**Sequence Changes in a Minibinder Against the ChsH2 C-terminal OB-fold Domain**

The target was the C-terminal OB-fold domain-containing protein ChsH2 from Actinomycetota.

Target sequence: MAAPGTPPIIATVGPDGSLMAPLRLFYPYDRTVGAVIGRFLTSLAEKKIEGTRGVDASVHVPPLEFDPATGAALTEWVAVGDTGLVLTWSWQPEPFADNTLQQPFAWALILLDGADTPMLHAVRVASVSEMSTGMRVRAVWAAEPTPSITAIMCFEPEDAHG

Starting binder sequence: SSTIEIIFYIEKVNDDEIILRIEMYTDNKKSILWFPVPKDEYKALSPIIRSLALYFDDVSDEFFLYDDKLFVVISSH

The predicted pose of the binder on its target:
């Protein structure tokens, strides 16, 4: 798909009078990963989560190649924890056929210990009532991880494994 | 392994917070996610977009700005 030009934005009025406008996004096919993303994914295969440090000392997970404020290449790598906080979440009651989890689950923005930006990942819980903003979660690693975001199979409440 | 379209909707809730609605479509199903996020949508959108891109092996991203709103192109194969 070619990049969209200036798409028509059709705003709708929500129940409380707020204005909503869709923002349609498409990734072009055939993009290869760079060395930064490649290292991040390779480290996941070794059950390690790394980010890059921006010029302002913030630790970005997933990593950034270039500092967003200055454009400088980011070359410092920082290991972060595999536990963290759920900042926000949304329930997925019907997984897609290609989702790793084949049960209802939550998509969550997870701020890993040591990171300054969150990462989106799946949280496995028995029911939606177990999800809350601010809850602690821990990575559940795939038994034989590959260099992919699914090297982390999902997250679970931190105390689920003792 | 399938084409997915991801559509972001931005709704102002109050002066400090927005709701980010993410609609993900494949041939057979859709999923709708609702994230209340801080109003600085660049900071909230970038981690979400980058994380979603990692979930789909053969993706690339394009960004454009129209009328003070961020548009990001996401597709998967």
């Amino acid at each position: 798909m070619a990049a969209p030009g200036t798409p028509p934005i059709i705003a709708t009025v929500g129940p409380d009078g707020s204005l909503m406008a869709p923002l349609r996004l498409f990734y072009p096919y055939d993009r290869t990963v760079g060395a930064v993303i490649g290292r991040f994914l390779t480290s996941l295969a070794e059950k390690k989560i790394e980010g890059t440090r921006g010029v302002d000392a913030s630790v970005h997970v997933p990593p950034l190649e270039f500092d967003p404020a200055t454009g400088a290449a980011l070359t410092e790598w920082v290991a972060v924890g595999d536990t963290g906080l759920v900042l926000t979440w949304s329930w997925q009651p019907e997984p897609f056929a290609d989702n790793t989890l084949q049960q209802p689950f939550a998509w969550a923005l997870i701020l890993l210990d040591g990171a300054d930006t969150p990462m989106l990942h799946a949280v496995r819980v028995a029911s939606v009532s177990e999800m809350s903003t601010g809850m602690r979660v821990r990575a559940v690693w795939a038994a034989e991880p590959t260099p992919s975001i699914t090297a982390i199979m999902c997250f679970e409440p931190e105390d689920a494994h003792g | 392994s399938s084409t997915i379209e991801i559509i972001f909707y931005i709704e102002k809730v109050n002066d400090d917070e927005i709701i980010l609605r993410i609609e993900m479509y494949t041939d057979n199903k859709k999923s709708i996610l609702w994230f209340p996020v801080p109003k600085d949508e660049y900071k909230a959108l970038s981690p979400i977009i980058r994380s979603l891109a990692l979930y789909f092996d053969d993706v690339s991203d394009e960004f454009f700005l129209y009328d003070d709103k961020l548009f990001v192109v996401i597709s998967s194969h």

The structures and effects described here were all computed rather than measured; they are plausible but untested.

1. The first mutant carried three swaps in the binder: tyrosine 9 to leucine on strand 1, leucine 52 to glutamine on helix 1, and isoleucine 74 to methionine on strand 5. It scored below the baseline, which at this point was the starting design. Tyr9 had rested on target Pro22 and Leu52 on target Leu120, while Ile74 had no lasting contact. The mutant's docking could not be modelled with confidence, so its new contacts are unknown. A polar glutamine probably suited greasy Leu120 less well than leucine, but the three effects cannot be separated.

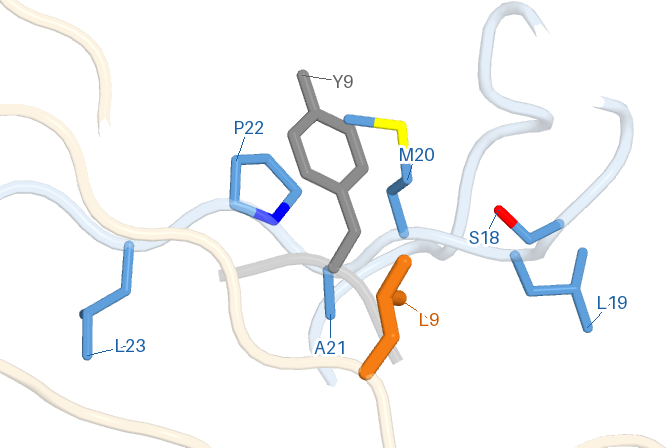
Tyrosine 9 to leucine, with the old side chain in gray, the new one in orange and target residues, including Met20 and Pro22, in blue. Throughout, dashed lines are the polar contacts of just the one model drawn; the text counts only contacts that most of the models share.

2. The next mutant had a single swap, alanine 53 to leucine, on helix 1. It was predicted to be neutral, and the baseline was kept. Alanine had touched target Tyr27, and leucine did the same, although the binder's modelled position moved a little. Both side chains are nonpolar, which may be why the larger one was tolerated without any gain.

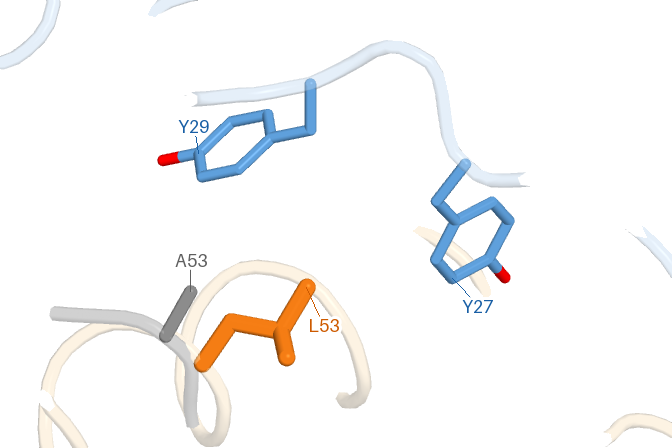
Alanine 53 to leucine, shown near target residues Tyr27 and Tyr29.

3. Three swaps were then combined: serine 31 to glutamine and tryptophan 34 to asparagine, both on strand 3, and histidine 77 to threonine at the chain's end. Predicted affinity rose, and this mutant became the baseline. Ser31 had hydrogen-bonded to target Gln92 and lain against Phe96. Gln31 kept the Phe96 contact, packed along Gln92, and hydrogen-bonded to Asn99, Trp107 and the backbone of Glu94. Residue 34 bonded to Ser90 through its own backbone before and after, and His77 lost only a faint contact with Pro28. The longer polar side chain at 31 is a likely contributor, though the swaps were not tested apart.

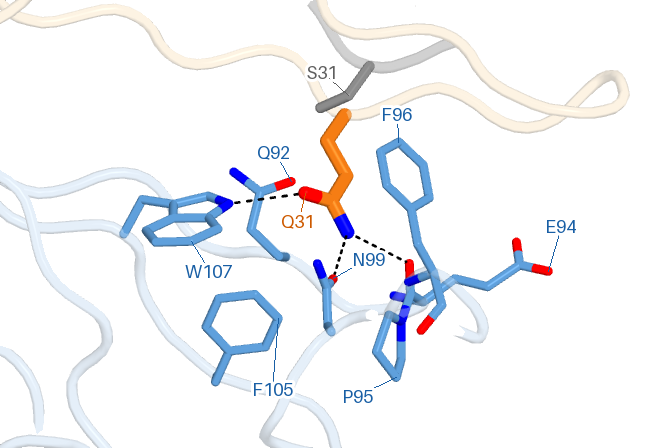
Serine 31 to glutamine, shown with target residues Gln92, Glu94, Phe96, Asn99 and Trp107.

4. Aspartate 57 to isoleucine, in the loop after helix 1, was tried alone. The swap was predicted to be deleterious, so the baseline stood. Neither side chain had a lasting target contact. Elsewhere, however, Lys29 lost its salt bridge with target Glu94, and Gln31 lost its hydrogen bonds to Asn99 and the Glu94 backbone. Trading a charged side chain for a greasy one brought no contact in return, and the lost polar contacts may account for the drop.

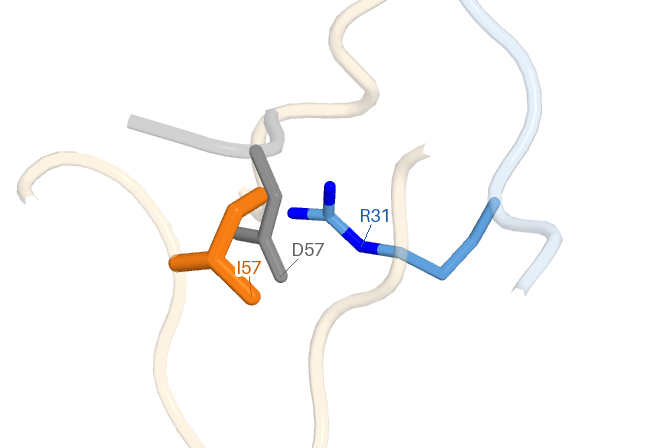
Aspartate 57 to isoleucine, with the old binder laid onto the new pose, near target Arg31.

5. This mutant combined methionine 24 to glutamine and threonine 26 to valine, on strand 2, with tyrosine 55 to isoleucine on helix 1. It ranked lower than the baseline, which was retained. Met24 had lain against target Phe96 and Trp107, Thr26 against Phe96, and Tyr55 against Trp107 and Ile149. No reliable docking emerged for the mutant. Isoleucine lacks the aromatic ring that tyrosine offered Trp107, a plausible but unisolated cause.

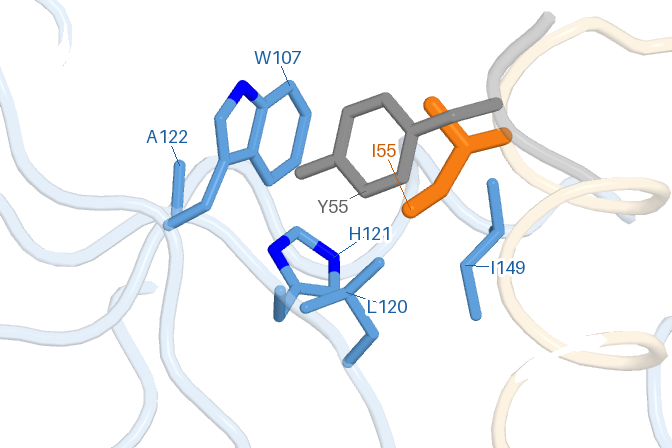
Tyrosine 55 to isoleucine, shown with target residues Trp107, Leu120, His121 and Ile149.

6. Lysine 12 to methionine on strand 1, isoleucine 48 to glycine on helix 1 and valine 73 to tyrosine on strand 5 were introduced together. Predicted affinity fell, and the baseline did not change. Ile48 had sat against target Leu109, whereas Gly48 only grazed Leu109, Pro118 and Leu120. Tyr73 gained contact with Pro28 and Tyr29, and the backbone of residue 12 paired with that of Leu19, but the binder docked in a different arrangement. Glycine has no side chain to cover a greasy surface, which may have contributed.

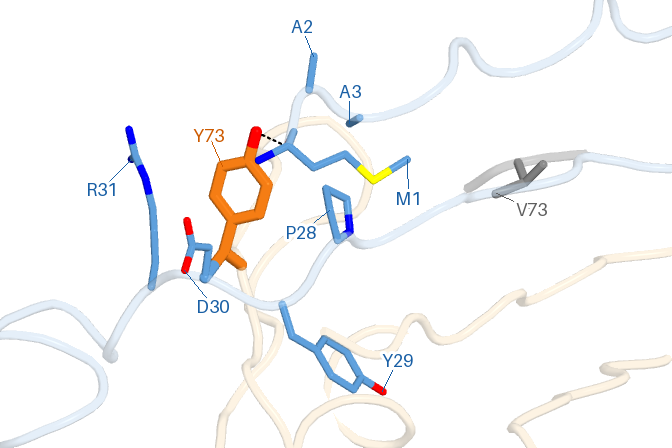
Valine 73 to tyrosine, with the old binder laid onto the new pose, near target Pro28 and Tyr29.

7. Serine 51 to asparagine, on helix 1, was a lone swap. The mutant scored below the baseline and was set aside. Serine had hydrogen-bonded to the backbone of target Leu120 and rested on that residue. Asparagine kept both contacts and added Pro62 and Met119. The contacts therefore do not explain the loss; the larger side chain may simply have been crowded.

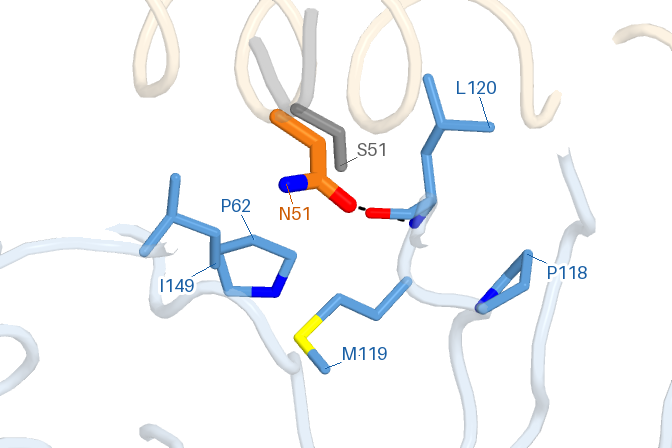
Serine 51 to asparagine, shown with target residues Pro62, Met119 and Leu120.

8. Tyrosine 9 to phenylalanine, on strand 1, was paired with proline 47 to glycine, at helix 1. The pair was predicted to be harmless, with no advantage that would replace the baseline. Residue 9 had no lasting contact in either form. Pro47 had rested on target Thr117, while Gly47 merely brushed Pro62 and Pro118. The small contact given up at 47 apparently mattered little here.

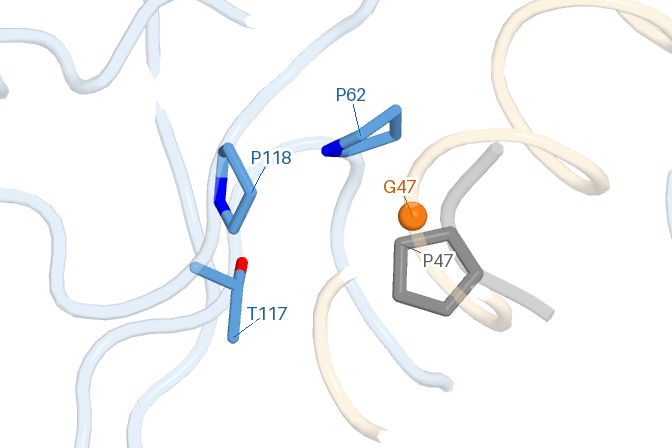
Proline 47 to glycine, shown with target residues Pro62, Thr117 and Pro118.

9. Two strand 3 swaps, lysine 29 to methionine and glutamine 31 to phenylalanine, were joined by valine 73 to leucine on strand 5. The combination was predicted to be harmful, and the baseline remained. Lys29 had formed a salt bridge with target Glu94 and lain along Phe96. Gln31 had bonded to Asn99, Trp107 and the Glu94 backbone, while Val73 touched nothing steadily. The mutant's docking was too uncertain to read. Methionine and phenylalanine cannot replace the lost charge and hydrogen bonding, which fits the result.

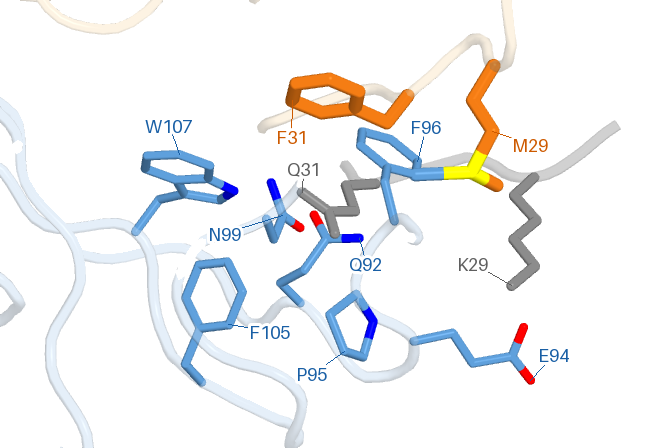
Glutamine 31 to phenylalanine and lysine 29 to methionine, shown with target residues Glu94, Phe96, Asn99 and Trp107.

10. Tyrosine 55 to tryptophan, on helix 1, was tested by itself. It ranked level with the baseline, which was kept. Tyrosine had packed against target Trp107 and Ile149. Tryptophan held both, reached His121 and Thr150, and hydrogen-bonded to the Leu120 backbone. Meanwhile Met24 and Thr26 lost their contacts with Phe96, and Met24 also lost Trp107. Gains at one site and losses at another may have cancelled out.

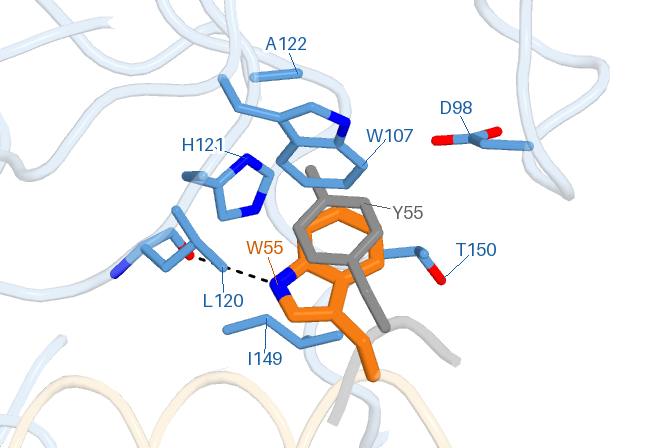
Tyrosine 55 to tryptophan, shown with target residues Trp107, Leu120, His121, Ile149 and Thr150.

11. Proline 36 to lysine, near the end of strand 3, was another single swap. Predicted affinity rose by a large margin, and the mutant became the new baseline. Yet both side chains only skimmed target Thr88. As the binder moved slightly, Tyr42 came to rest on Pro68, and Ser51 on Pro62 and Met119. These modest gains accompany the result but do not fully explain it.

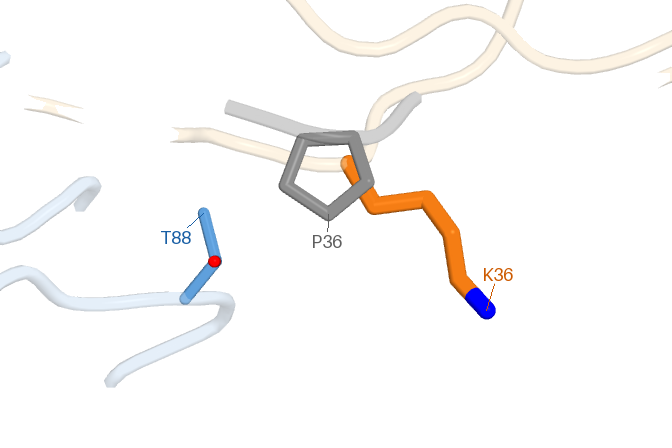
Proline 36 to lysine, shown beside target Thr88.

12. Glutamine 31 to methionine and phenylalanine 35 to glutamate, both on strand 3, were made together. The mutant ranked far lower, leaving the baseline in place. Gln31 had its hydrogen bonds around target Glu94, Asn99 and Trp107, and Phe35 lay among Thr88, Trp89, Trp107, Leu109 and Leu120. No dependable docking was obtained. A negative charge probably fits poorly in that largely greasy setting, though the loss of Gln31 may also have counted.

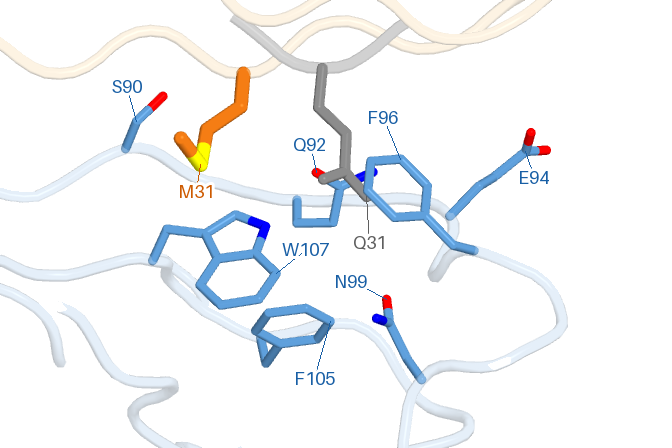
Glutamine 31 to methionine, shown with target residues Gln92, Glu94, Phe96, Asn99 and Trp107.

13. Phenylalanine 35 to tryptophan, on strand 3, was combined with phenylalanine 71 to tyrosine, on strand 5. The pair was predicted to be beneficial and was carried forward as the baseline. Trp35 kept all the target contacts of Phe35, added Ser90 and Ala108, and hydrogen-bonded to Ser90 and the Trp89 backbone. Tyr71 lost contact with Met20 and Ala21, and Lys29 lost its salt bridge with Glu94. The larger aromatic side chain at 35 probably outweighed these losses, although neither swap was isolated.

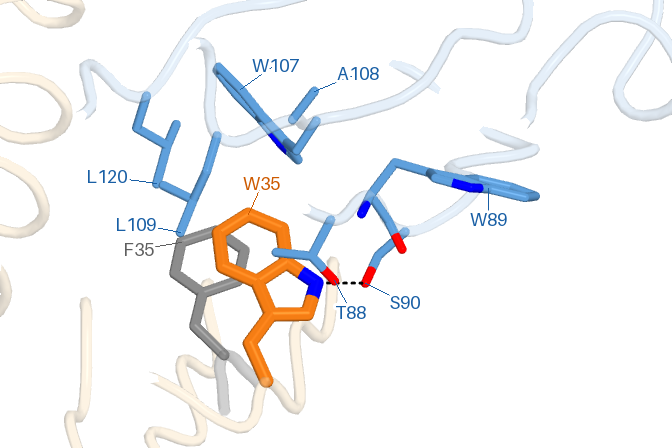
Phenylalanine 35 to tryptophan, shown with target residues Trp89, Ser90, Trp107, Leu109 and Leu120.

14. Three helix 1 swaps came next: proline 47 to histidine, serine 51 to asparagine and tyrosine 55 to tryptophan. Together they scored far below the baseline, which was unchanged. His47 gained a hydrogen bond to the backbone of target Pro118, and Asn51 matched the contacts of Ser51. Trp55, however, lacked Tyr55's hydrogen bonds to Thr100, and Ser2 and Gln31 lost theirs to Asp98 and Asn99. This lost polar contact may underlie the fall, but no single swap can be blamed.

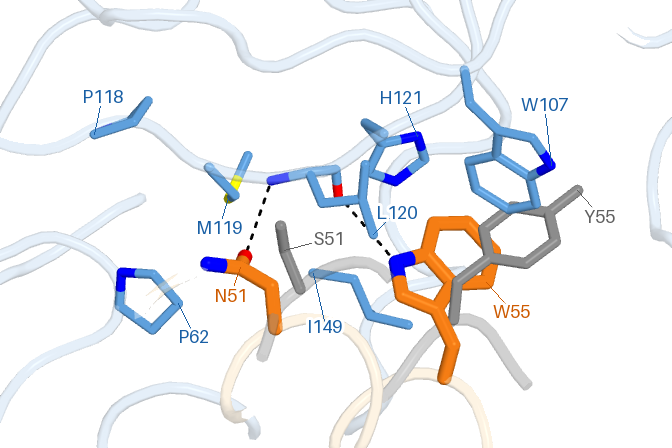
Tyrosine 55 to tryptophan and serine 51 to asparagine, shown with target residues Pro62, Trp107, Leu120 and Ile149.

15. This mutant combined asparagine 34 to leucine on strand 3, serine 51 to tryptophan on helix 1 and serine 76 to lysine on strand 5. Its predicted affinity fell sharply, and the baseline held. Asn34 had barely met target Ser90. Ser51 had bonded to the Leu120 backbone beside Pro62 and Met119, and Ser76 had hydrogen-bonded to Asp98. The new docking was unresolved. Tryptophan's bulk may have been too much for the space serine occupied, but the other swaps could have contributed.

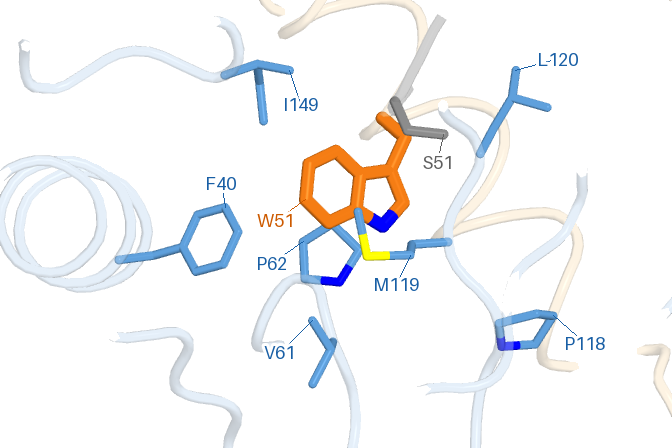
Serine 51 to tryptophan, shown with target residues Pro62, Met119, Leu120 and Ile149.

16. Methionine 24 to isoleucine on strand 2, aspartate 57 to isoleucine in the loop after helix 1 and tyrosine 66 to glutamate on strand 4 were made together. The mutant was predicted to be strongly deleterious, and the baseline was retained. Ile24 kept target Phe96 but lost Trp107. Ile57 gave up a hydrogen bond to Ser148 for a glancing touch on Tyr27, and residue 66 had no lasting contact either way. Losing the polar contact at 57 is one plausible cause among several.

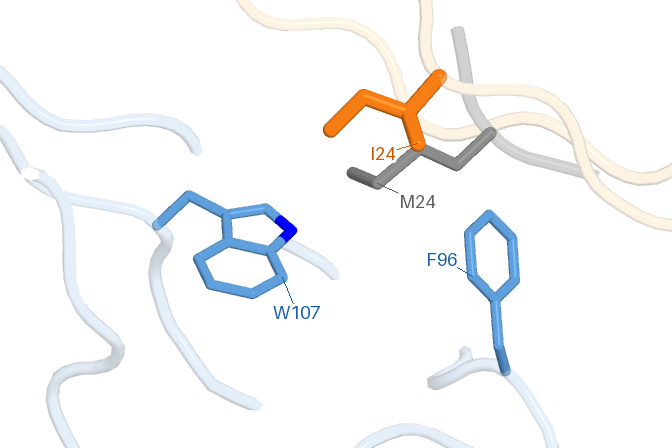
Methionine 24 to isoleucine, shown with target residues Phe96 and Trp107.

The best design overall was therefore the mutant from paragraph 13, which ranked far above the starting design. It carried glutamine 31, asparagine 34, tryptophan 35, lysine 36, tyrosine 71 and threonine 77.

Final binder sequence: SSTIEIIFYIEKVNDDEIILRIEMYTDNKKQILNWKVPKDEYKALSPIIRSLALYFDDVSDEFFLYDDKLYVVISST

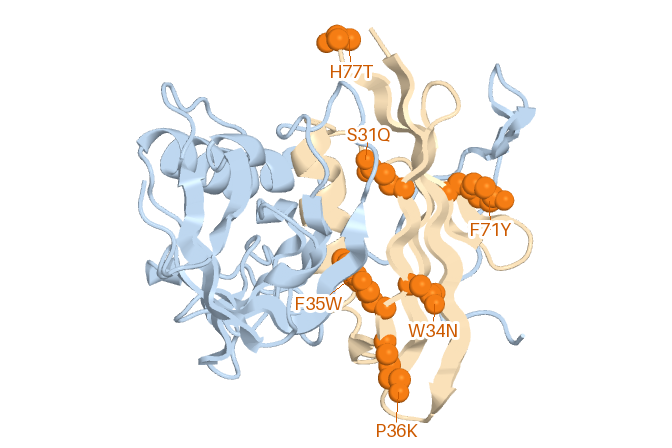
The whole final complex, with the target in pale blue, the binder in pale orange and the side chains that differ from the start as orange spheres.

Overall, the predictions favor a binder that lays strand 3 and helix 1 across the target's greasy, aromatic surface, with polar contacts at its edges. Position 35 calls for a large aromatic side chain among Trp89, Trp107, Leu109 and Leu120; tryptophan looked best, and a negative charge there is best avoided. Position 31 favors glutamine, which can bond around Glu94, Asn99 and Trp107, while the mutants with phenylalanine or methionine there fared worse. Lysine is favored at 36, for reasons the contacts leave unclear, and at 29 it suits Glu94 and Phe96.

On helix 1, position 51 should stay a small serine: asparagine alone was worse, and the groups containing asparagine or tryptophan were much worse. Position 55 suits an aromatic side chain; tryptophan was neutral alone, but tyrosine also bonds to Thr100 in the final model. Nonpolar side chains at 48 and 52 appear useful against Leu109 and Leu120, and 53 tolerates either alanine or leucine. Aspartate is preferred over isoleucine at 57, and methionine 24 seems worth keeping beside Phe96 and Trp107. The evidence for positions 24, 29, 31, 35, 48 and 52 comes only from combined swaps, so those lessons are the more tentative ones.